An aspartate in a loop, flanked by a helix and a pair of short strands, marks this site on a VapC family toxin from Mesorhizobium. The binder is a nanobody, numbered sequentially along its chain. All contacts and binding outcomes here are predictions from modeled complexes, not measurements.

Target: MYLLDTQALTDLVSGSKNAIRDRVERAEMQDHDVKASVVSFGLLKARILAMSDPSARDVWERRFEVARRKMRASGDLLEVSEATAMEFAFLYGLDLFRGNAAGQAIPLGDGDLLVLATAISEGFTLLTNDAQGYAEAIRNRGLLVEQV

Starting nanobody: DVQLVESGGGLVQPGGSLRLSCAASGRTSSIKWMGWFRQAPGKAREFVVAINSDGWTLDAVSLEGRFTISRDNAKNTVYLQINSLRPEDTAVYYCASTVGRRGMRRIENGEPDYWGQGTLVTVSS

A model of the two together, with the target as the first chain:
């Protein structure tokens, strides 16, 4: 069972050829489920609504709805369970962040923590193109990660 | 417990540079983040910058990159390099550290576990 993090979901929805899209296609050929959290869809929707270019915003909104409906229909669109909310509380106590090129720590937002908590509470392997920020969750909470 | 001792404050001219030091002692292995705050006369104390043991930094957005933190893990010491000093940089500069849960967020939010006594930087105009 695989769960996309928010950036991996964004790559899948982008319509462009990329490593995440290829990885998802291979998993589907192997009859492995690839799921996503409603939280990741919410975060992506917020980014789409913030786009200043109406043409780009319309293209992304269409792709977003196709992906959302597909995952809902296949049972791959996950809600936040009570177990996920409890795991979020443990992650909240960790210092989880991504580093940028300037050497700065960019803390993970609460939405990102809920996505990690979903993977942990469900026992899913998180698919990501950047596992850098997840080390303490892997070590301390047993997060399973595959970097594509 | 952790003790923090700042040094390097003084009087400087506008446009000058200064390097502050903060040496940590005591239970230093428990420190997750160390950083700097400042308090100008009549103002609230504000976050400047912090660094963890791996060298990742948290910077206050408003400081335009004029403040650079570094650390020497062997000496349990952090440094604040302040460049292009301006009269508005006149303040008491405080070293701070966090240990334990949410240390990154707590230092950024002005809730560190330990404070130094402060060192005065005066930029005369």
């Amino acid at each position: 069972m695989y769960l996309l993090d928010t950036q991996a979901l964004t790559d899948l929805v982008s319509g462009s050829k990329n490593a995440i899209r290829d990885r998802v296609e291979r998993a589907e050929m192997q009859d492995h489920d690839v799921k996503a959290s409603v939280v990741s869809f919410g975060l992506l929707k917020a980014r789409i609504l913030a786009m200043s270019d109406p043409s780009a915003r319309d293209v992304w909104e269409r792709r977003f709805e196709v992906a959302r409906r597909k995952m809902r229909a296949s049972g791959d669109l996950l809600e936040v369970s009570e177990a996920t909310a409890m795991e979020f509380a443990f992650l909240y106590g960790l210092d989880l962040f991504r580093g940028n090129a300037a050497g700065q720590a960019i803390p993970l937002g609460d939405g990102d923590l809920l996505v990690l908590a979903t993977a942990i509470s469900e026992g899913f392997t998180l698919l990501t193109n950047d596992a850098q920020g997840y080390a303490e969750a892997i070590r301390n909470r047993g997060l399973l990660v595959e970097q594509v | 417990d952790v003790q923090l001792v700042e040094s390097g404050g003084g009087l400087v001219q506008p446009g000058g540079s200064l390097r502050l030091s903060c040496a940590a002692s005591g239970r230093t292995s428990s420190i997750k983040w160390m950083g700097w705050f400042r308090q100008a006369p009549g103002k609230a104390r504000e976050f400047v910058v912090a660094i963890n043991s791996d060298g990742w930094t948290l910077d206050a957005v408003s400081l335009e990159g004029r403040f650079t933190i570094s650390r020497d893990n062997a000496k349990n010491t952090v440094y604040l390099q302040i460049n292009s000093l301006r009269p508005e940089d006149t303040a008491v500069y405080y070293c701070a550290s966090t240990v334990g849960r949410r240390g990154m967020r707590r230092i950024e939010n002005g809730e560190p576990d330990y404070w130094g006594q402060g060192t005065l930087v005066t930029v005369s105009s």

That aspartate, D95, initially hydrogen-bonds with the binder's W33 in CDR1 and the backbone of its G103 and M104 in CDR3. CDR2 lies along the target's strands, from F97 to P107.

Trial 1 mutates K to N at position 32 and W to L at position 56, which is predicted to weaken binding. N32 gains a hydrogen bond to the target's D95, but L56, in CDR2, loses the tryptophan's contact with the target's Q104. The smaller side chain may cover the strands less well, though the two effects cannot be separated.

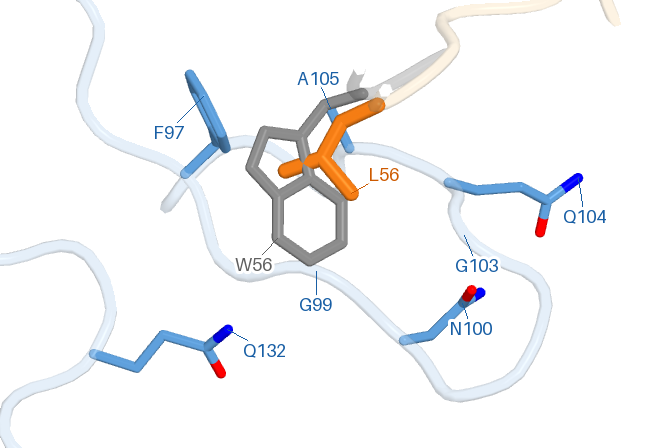
W to L at position 56 near target F97, G99, G103 and Q104, with the old side chain gray, the new one orange and target residues blue. Each close-up shows one of several predicted models, with close polar atoms joined by dashes; a bond that most other predictions lack is treated as absent in the text.

Trial 2 mutates S to D at position 29 and E to L at position 108. Compared with the running best, still the starting design, it gains predicted affinity. Position 29 stays clear of the target, and both residues at 108 only graze the target's P107. Leucine may suit a nonpolar proline better, but the contacts show no cause. Both mutations carry forward.

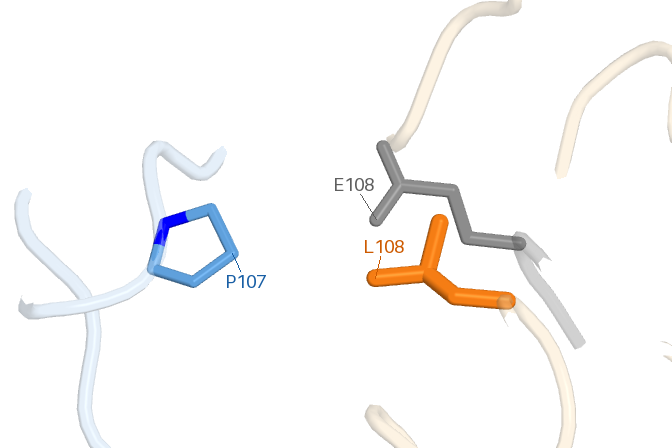
E to L at position 108 beside target P107.

Trial 3, L to N at position 58, probably binds more strongly according to the model. Where leucine rested against the target's A105, asparagine hydrogen-bonds to its backbone, plausibly a better use of an exposed strand edge. The binder's K32 also forms salt bridges with the target's D95 and E136, although T57 loses its backbone bond to the target's G103. N58 is kept.

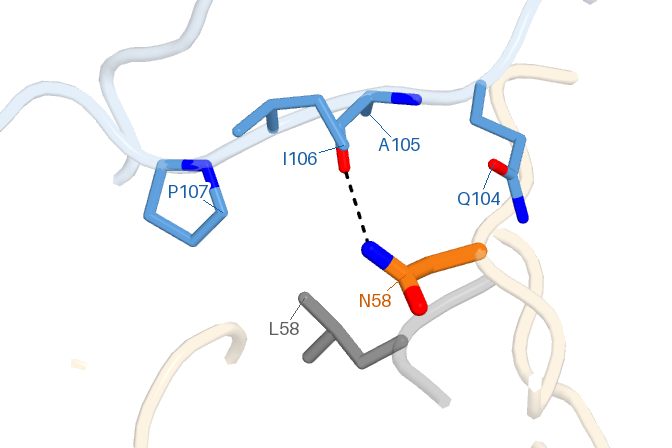
L to N at position 58 beside target Q104 through P107.

Trial 4 introduces N to T at position 52 and D to Y at position 59, lowering predicted affinity. T52 loses a faint contact with the target's F97. Y59 keeps the backbone hydrogen bond to the target's Q104 but lacks the one made by the aspartate side chain, which may account for the decline.

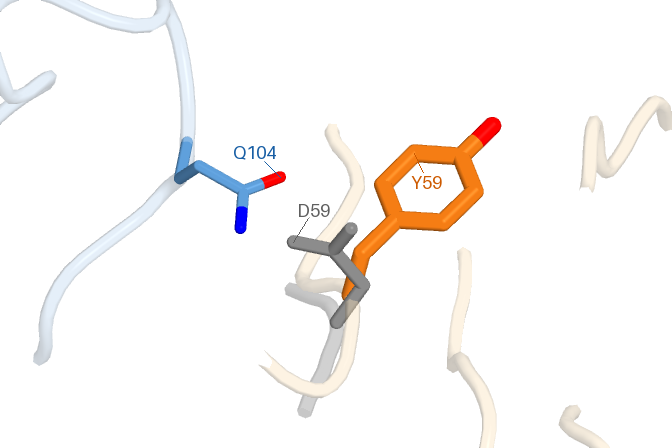
D to Y at position 59 beside target Q104.

In trial 5, N to F at position 52 is predicted to weaken binding greatly. Asparagine only brushes the target's F97, and with phenylalanine the complex cannot be modeled reliably. The ring may be too bulky here, but that explanation is tentative.

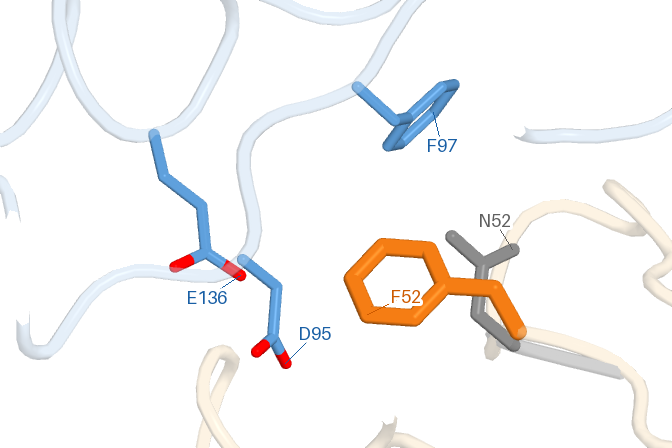
N to F at position 52, laid onto the earlier design's pose near target D95, F97 and E136.

Trial 6 mutates K to Y at position 32 and W to L at position 56, for a large predicted loss against the running best. Uncharged tyrosine forfeits the salt bridges to the target's D95 and E136, while leucine misses its Q104 and Q132. The binder's R102 also lets go of the target's Y92 and loses its backbone bond to G93, so the disturbance seems to reach CDR3.

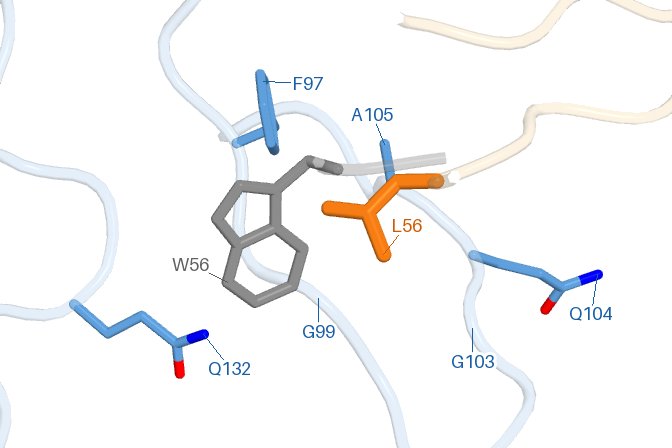
W to L at position 56 near target F97, Q104, A105 and Q132.

Trial 7, W to Y at position 33, is expected to bind far less strongly. Tryptophan hydrogen-bonds to the target's D95, whereas tyrosine merely lies against it. Both can donate a hydrogen bond, so the placement of the indole NH probably matters.

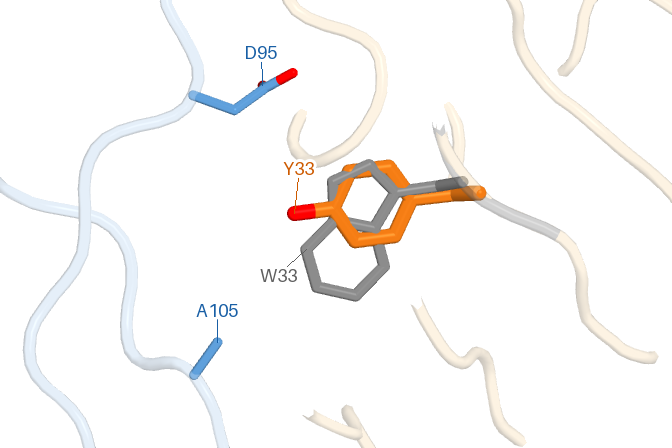
W to Y at position 33 near target D95 and A105.

Trial 8 introduces W to L at position 56 and N to L at position 58, sharply lowering predicted affinity. L56 retains only F97 and G103 from the broad target patch under the tryptophan. L58 trades the hydrogen bond to the target's A105 for simple packing, reversing the mutation of trial 3.

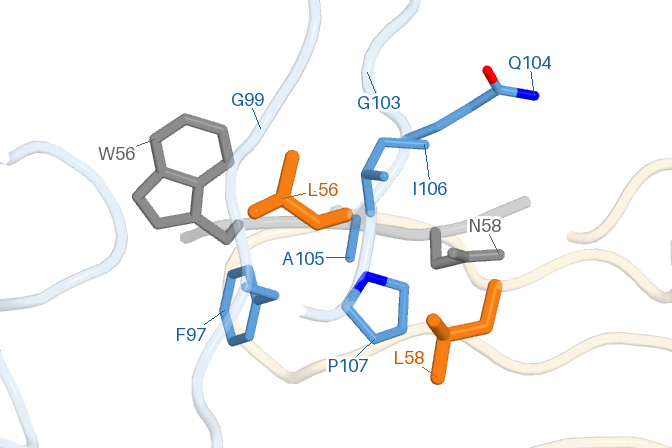
W to L at position 56 and N to L at position 58 along target F97, G103, A105 and P107.

In trial 9, N to D at position 58 greatly weakens predicted binding. Despite its similar shape, aspartate loses the bond to the target's A105 backbone and hardly meets that residue. This suggests that asparagine donates to a backbone carbonyl, which neither aspartate nor leucine can do with its side chain.

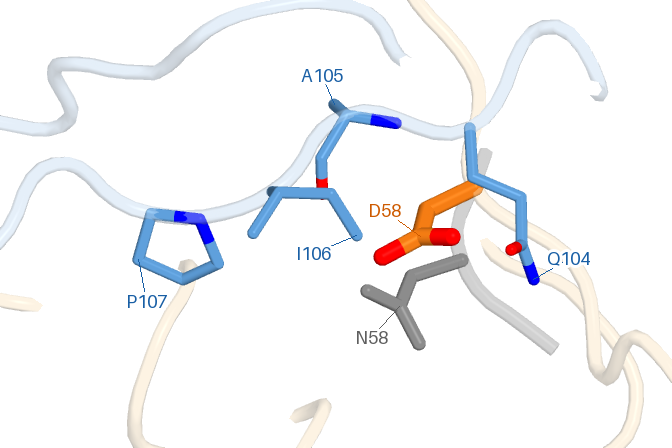
N to D at position 58 beside target Q104 through P107.

Trial 10 mutates S to R at position 53 and G to A at position 103, gaining predicted affinity over the running best. Position 53 has no lasting target contact before or after, and alanine keeps glycine's backbone bond to the target's D95. Alanine might stiffen CDR3, but the contacts leave the gain unexplained. Both mutations carry forward.

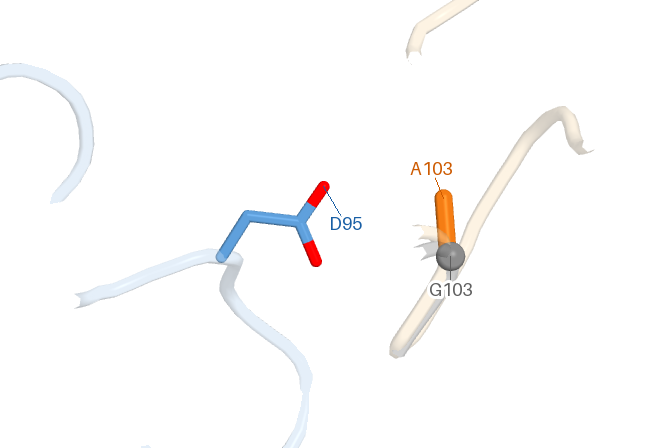
G to A at position 103 beside target D95.

Trial 11, R to I at position 102 with M to W at position 104, is expected to bind much less strongly. Isoleucine loses arginine's hydrogen bond to the target's Y92 backbone. Tryptophan bonds to the target's L94 backbone but gives up methionine's packing on F97, A105 and I106. Binder positions 103 and 104 both lose their backbone bonds to D95, suggesting that the loop sits differently.

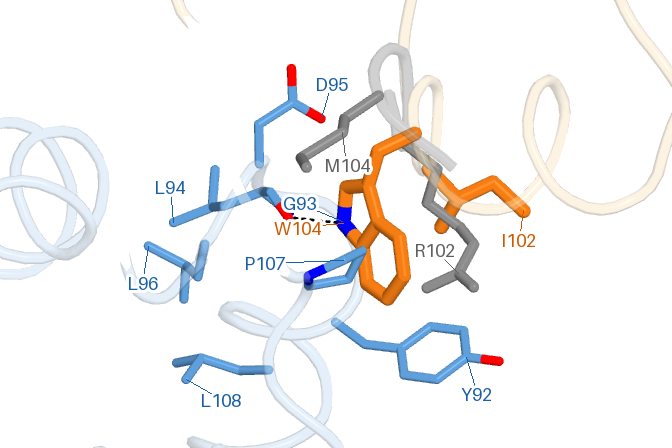
R to I at position 102 and M to W at position 104 near target Y92 through L96 and P107.

Trial 12 introduces R to F at position 102 and A to V at position 103, steeply lowering predicted affinity. Phenylalanine still lies against the target's Y92 and G93 but cannot make arginine's side-chain hydrogen bond. Branched valine, perhaps crowded, loses the backbone bond to the target's D95, and the binder's K32 loses its salt bridge there too.

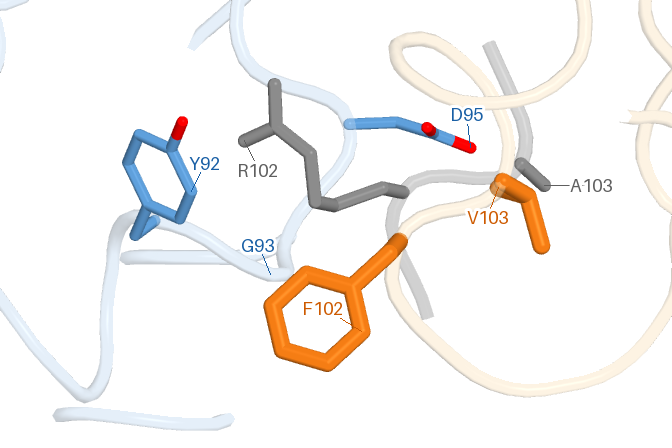
R to F at position 102 and A to V at position 103 near target Y92, G93 and D95.

In trial 13, W to L at position 56 with T to I at position 57 is predicted to weaken binding greatly. Leucine covers only the target's F97 and A105, and isoleucine loses threonine's backbone pairing with A105. CDR2 appears to slip from the strand, though either mutation could be responsible.

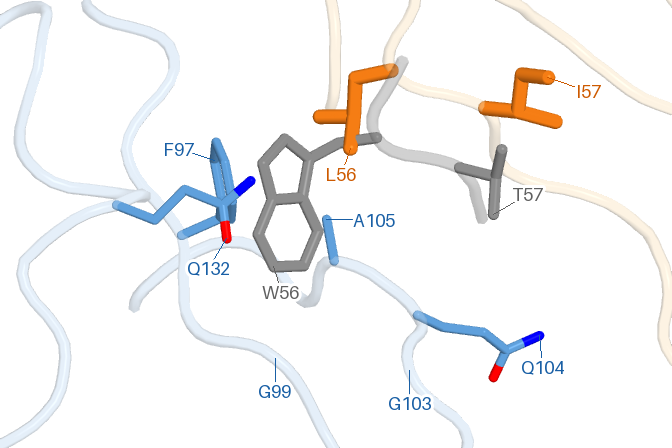
W to L at position 56 and T to I at position 57 near target F97, G103 and A105.

Trial 14 mutates R to I at position 105 and L to F at position 108, with predicted affinity about level with the running best. Both new side chains pack against the target's P107, as the old ones do. Arginine's hydrogen bond to the target's L108 backbone disappears, so it seems dispensable or compensated. Neither mutation is kept.

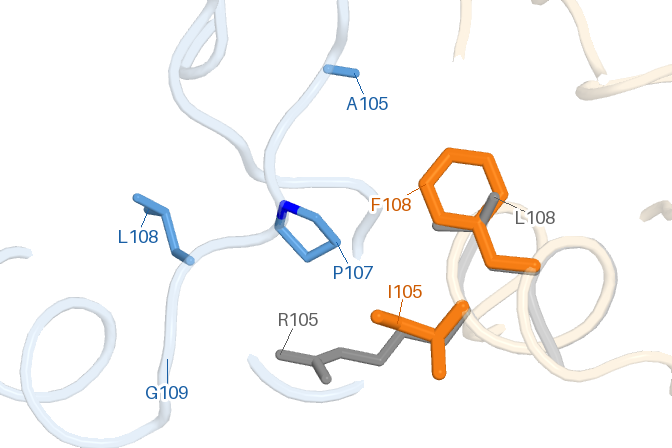
R to I at position 105 and L to F at position 108 near target P107, L108 and G109.

Trial 15, R to H at position 102 with L to F at position 108, is expected to bind less strongly. Histidine preserves arginine's contacts with the target's Y92 and G93, and phenylalanine stays on its P107. The binder's D59 and M104 lose some contacts, but they do so in trial 14 too. Arginine's charge or reach may matter, though the contacts do not settle this.

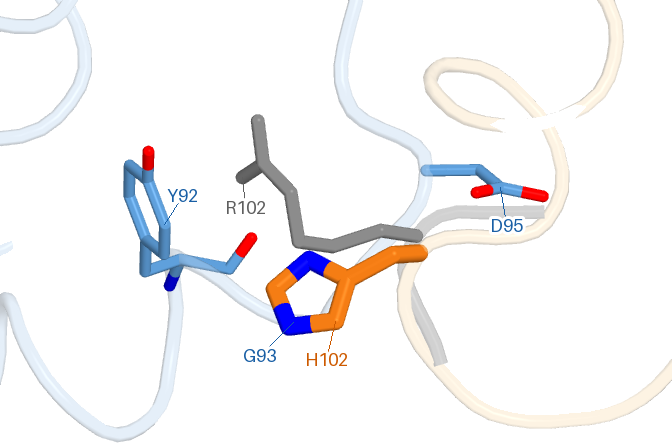
R to H at position 102 near target Y92, G93 and D95.

Trial 16 introduces W to R at position 56 and A to F at position 103, greatly lowering predicted affinity. No dependable model of the complex emerges. Replacing a flat ring on the target's strands with a charge, or forcing bulk next to its D95, could each be the cause.

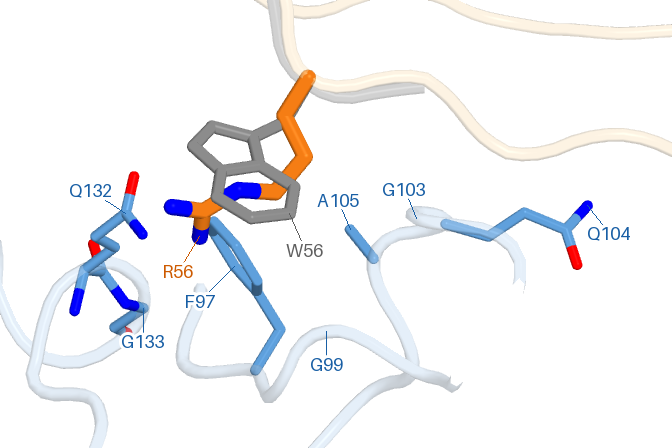
W to R at position 56, laid onto the earlier design's pose near target F97, Q104, A105 and Q132.

The best design overall comes from trial 10, with a confidently modeled interface and much stronger predicted binding than the start. It carries S to D at position 29, S to R at 53, L to N at 58, G to A at 103 and E to L at 108.

Final nanobody: DVQLVESGGGLVQPGGSLRLSCAASGRTDSIKWMGWFRQAPGKAREFVVAINRDGWTNDAVSLEGRFTISRDNAKNTVYLQINSLRPEDTAVYYCASTVGRRAMRRILNGEPDYWGQGTLVTVSS

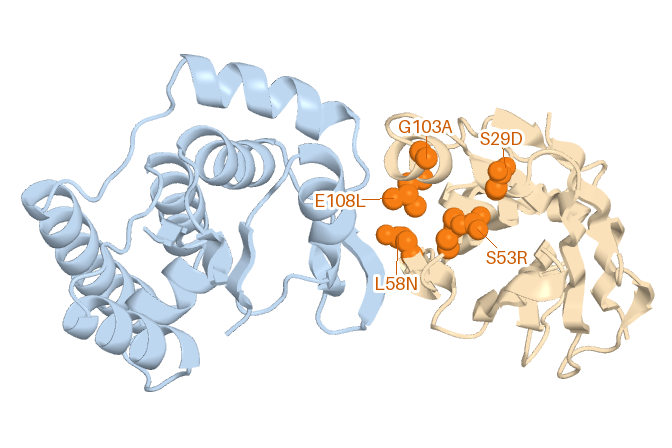
The final complex, with the target pale blue, the binder pale orange and side chains that differ from the start as orange spheres.

The predictions favor surrounding the target's D95 with hydrogen-bond donors: tryptophan at binder position 33, the backbone of a small residue at 103 and of methionine at 104, and lysine at 32, which also reaches the target's E136. Along the target's strands, they favor tryptophan at 56, threonine at 57, an asparagine donor at 58 and aspartate at 59. Arginine at 102 suits the target's Y92 and G93, while positions 105 and 108 tolerate nonpolar side chains against its P107.

The clearest substitutions to avoid, each tested alone, are tyrosine at 33, phenylalanine at 52 and aspartate or leucine at 58. Replacing the binder's W56 or R102, or going larger than alanine at 103, also accompanies predicted losses every time, though always alongside another mutation.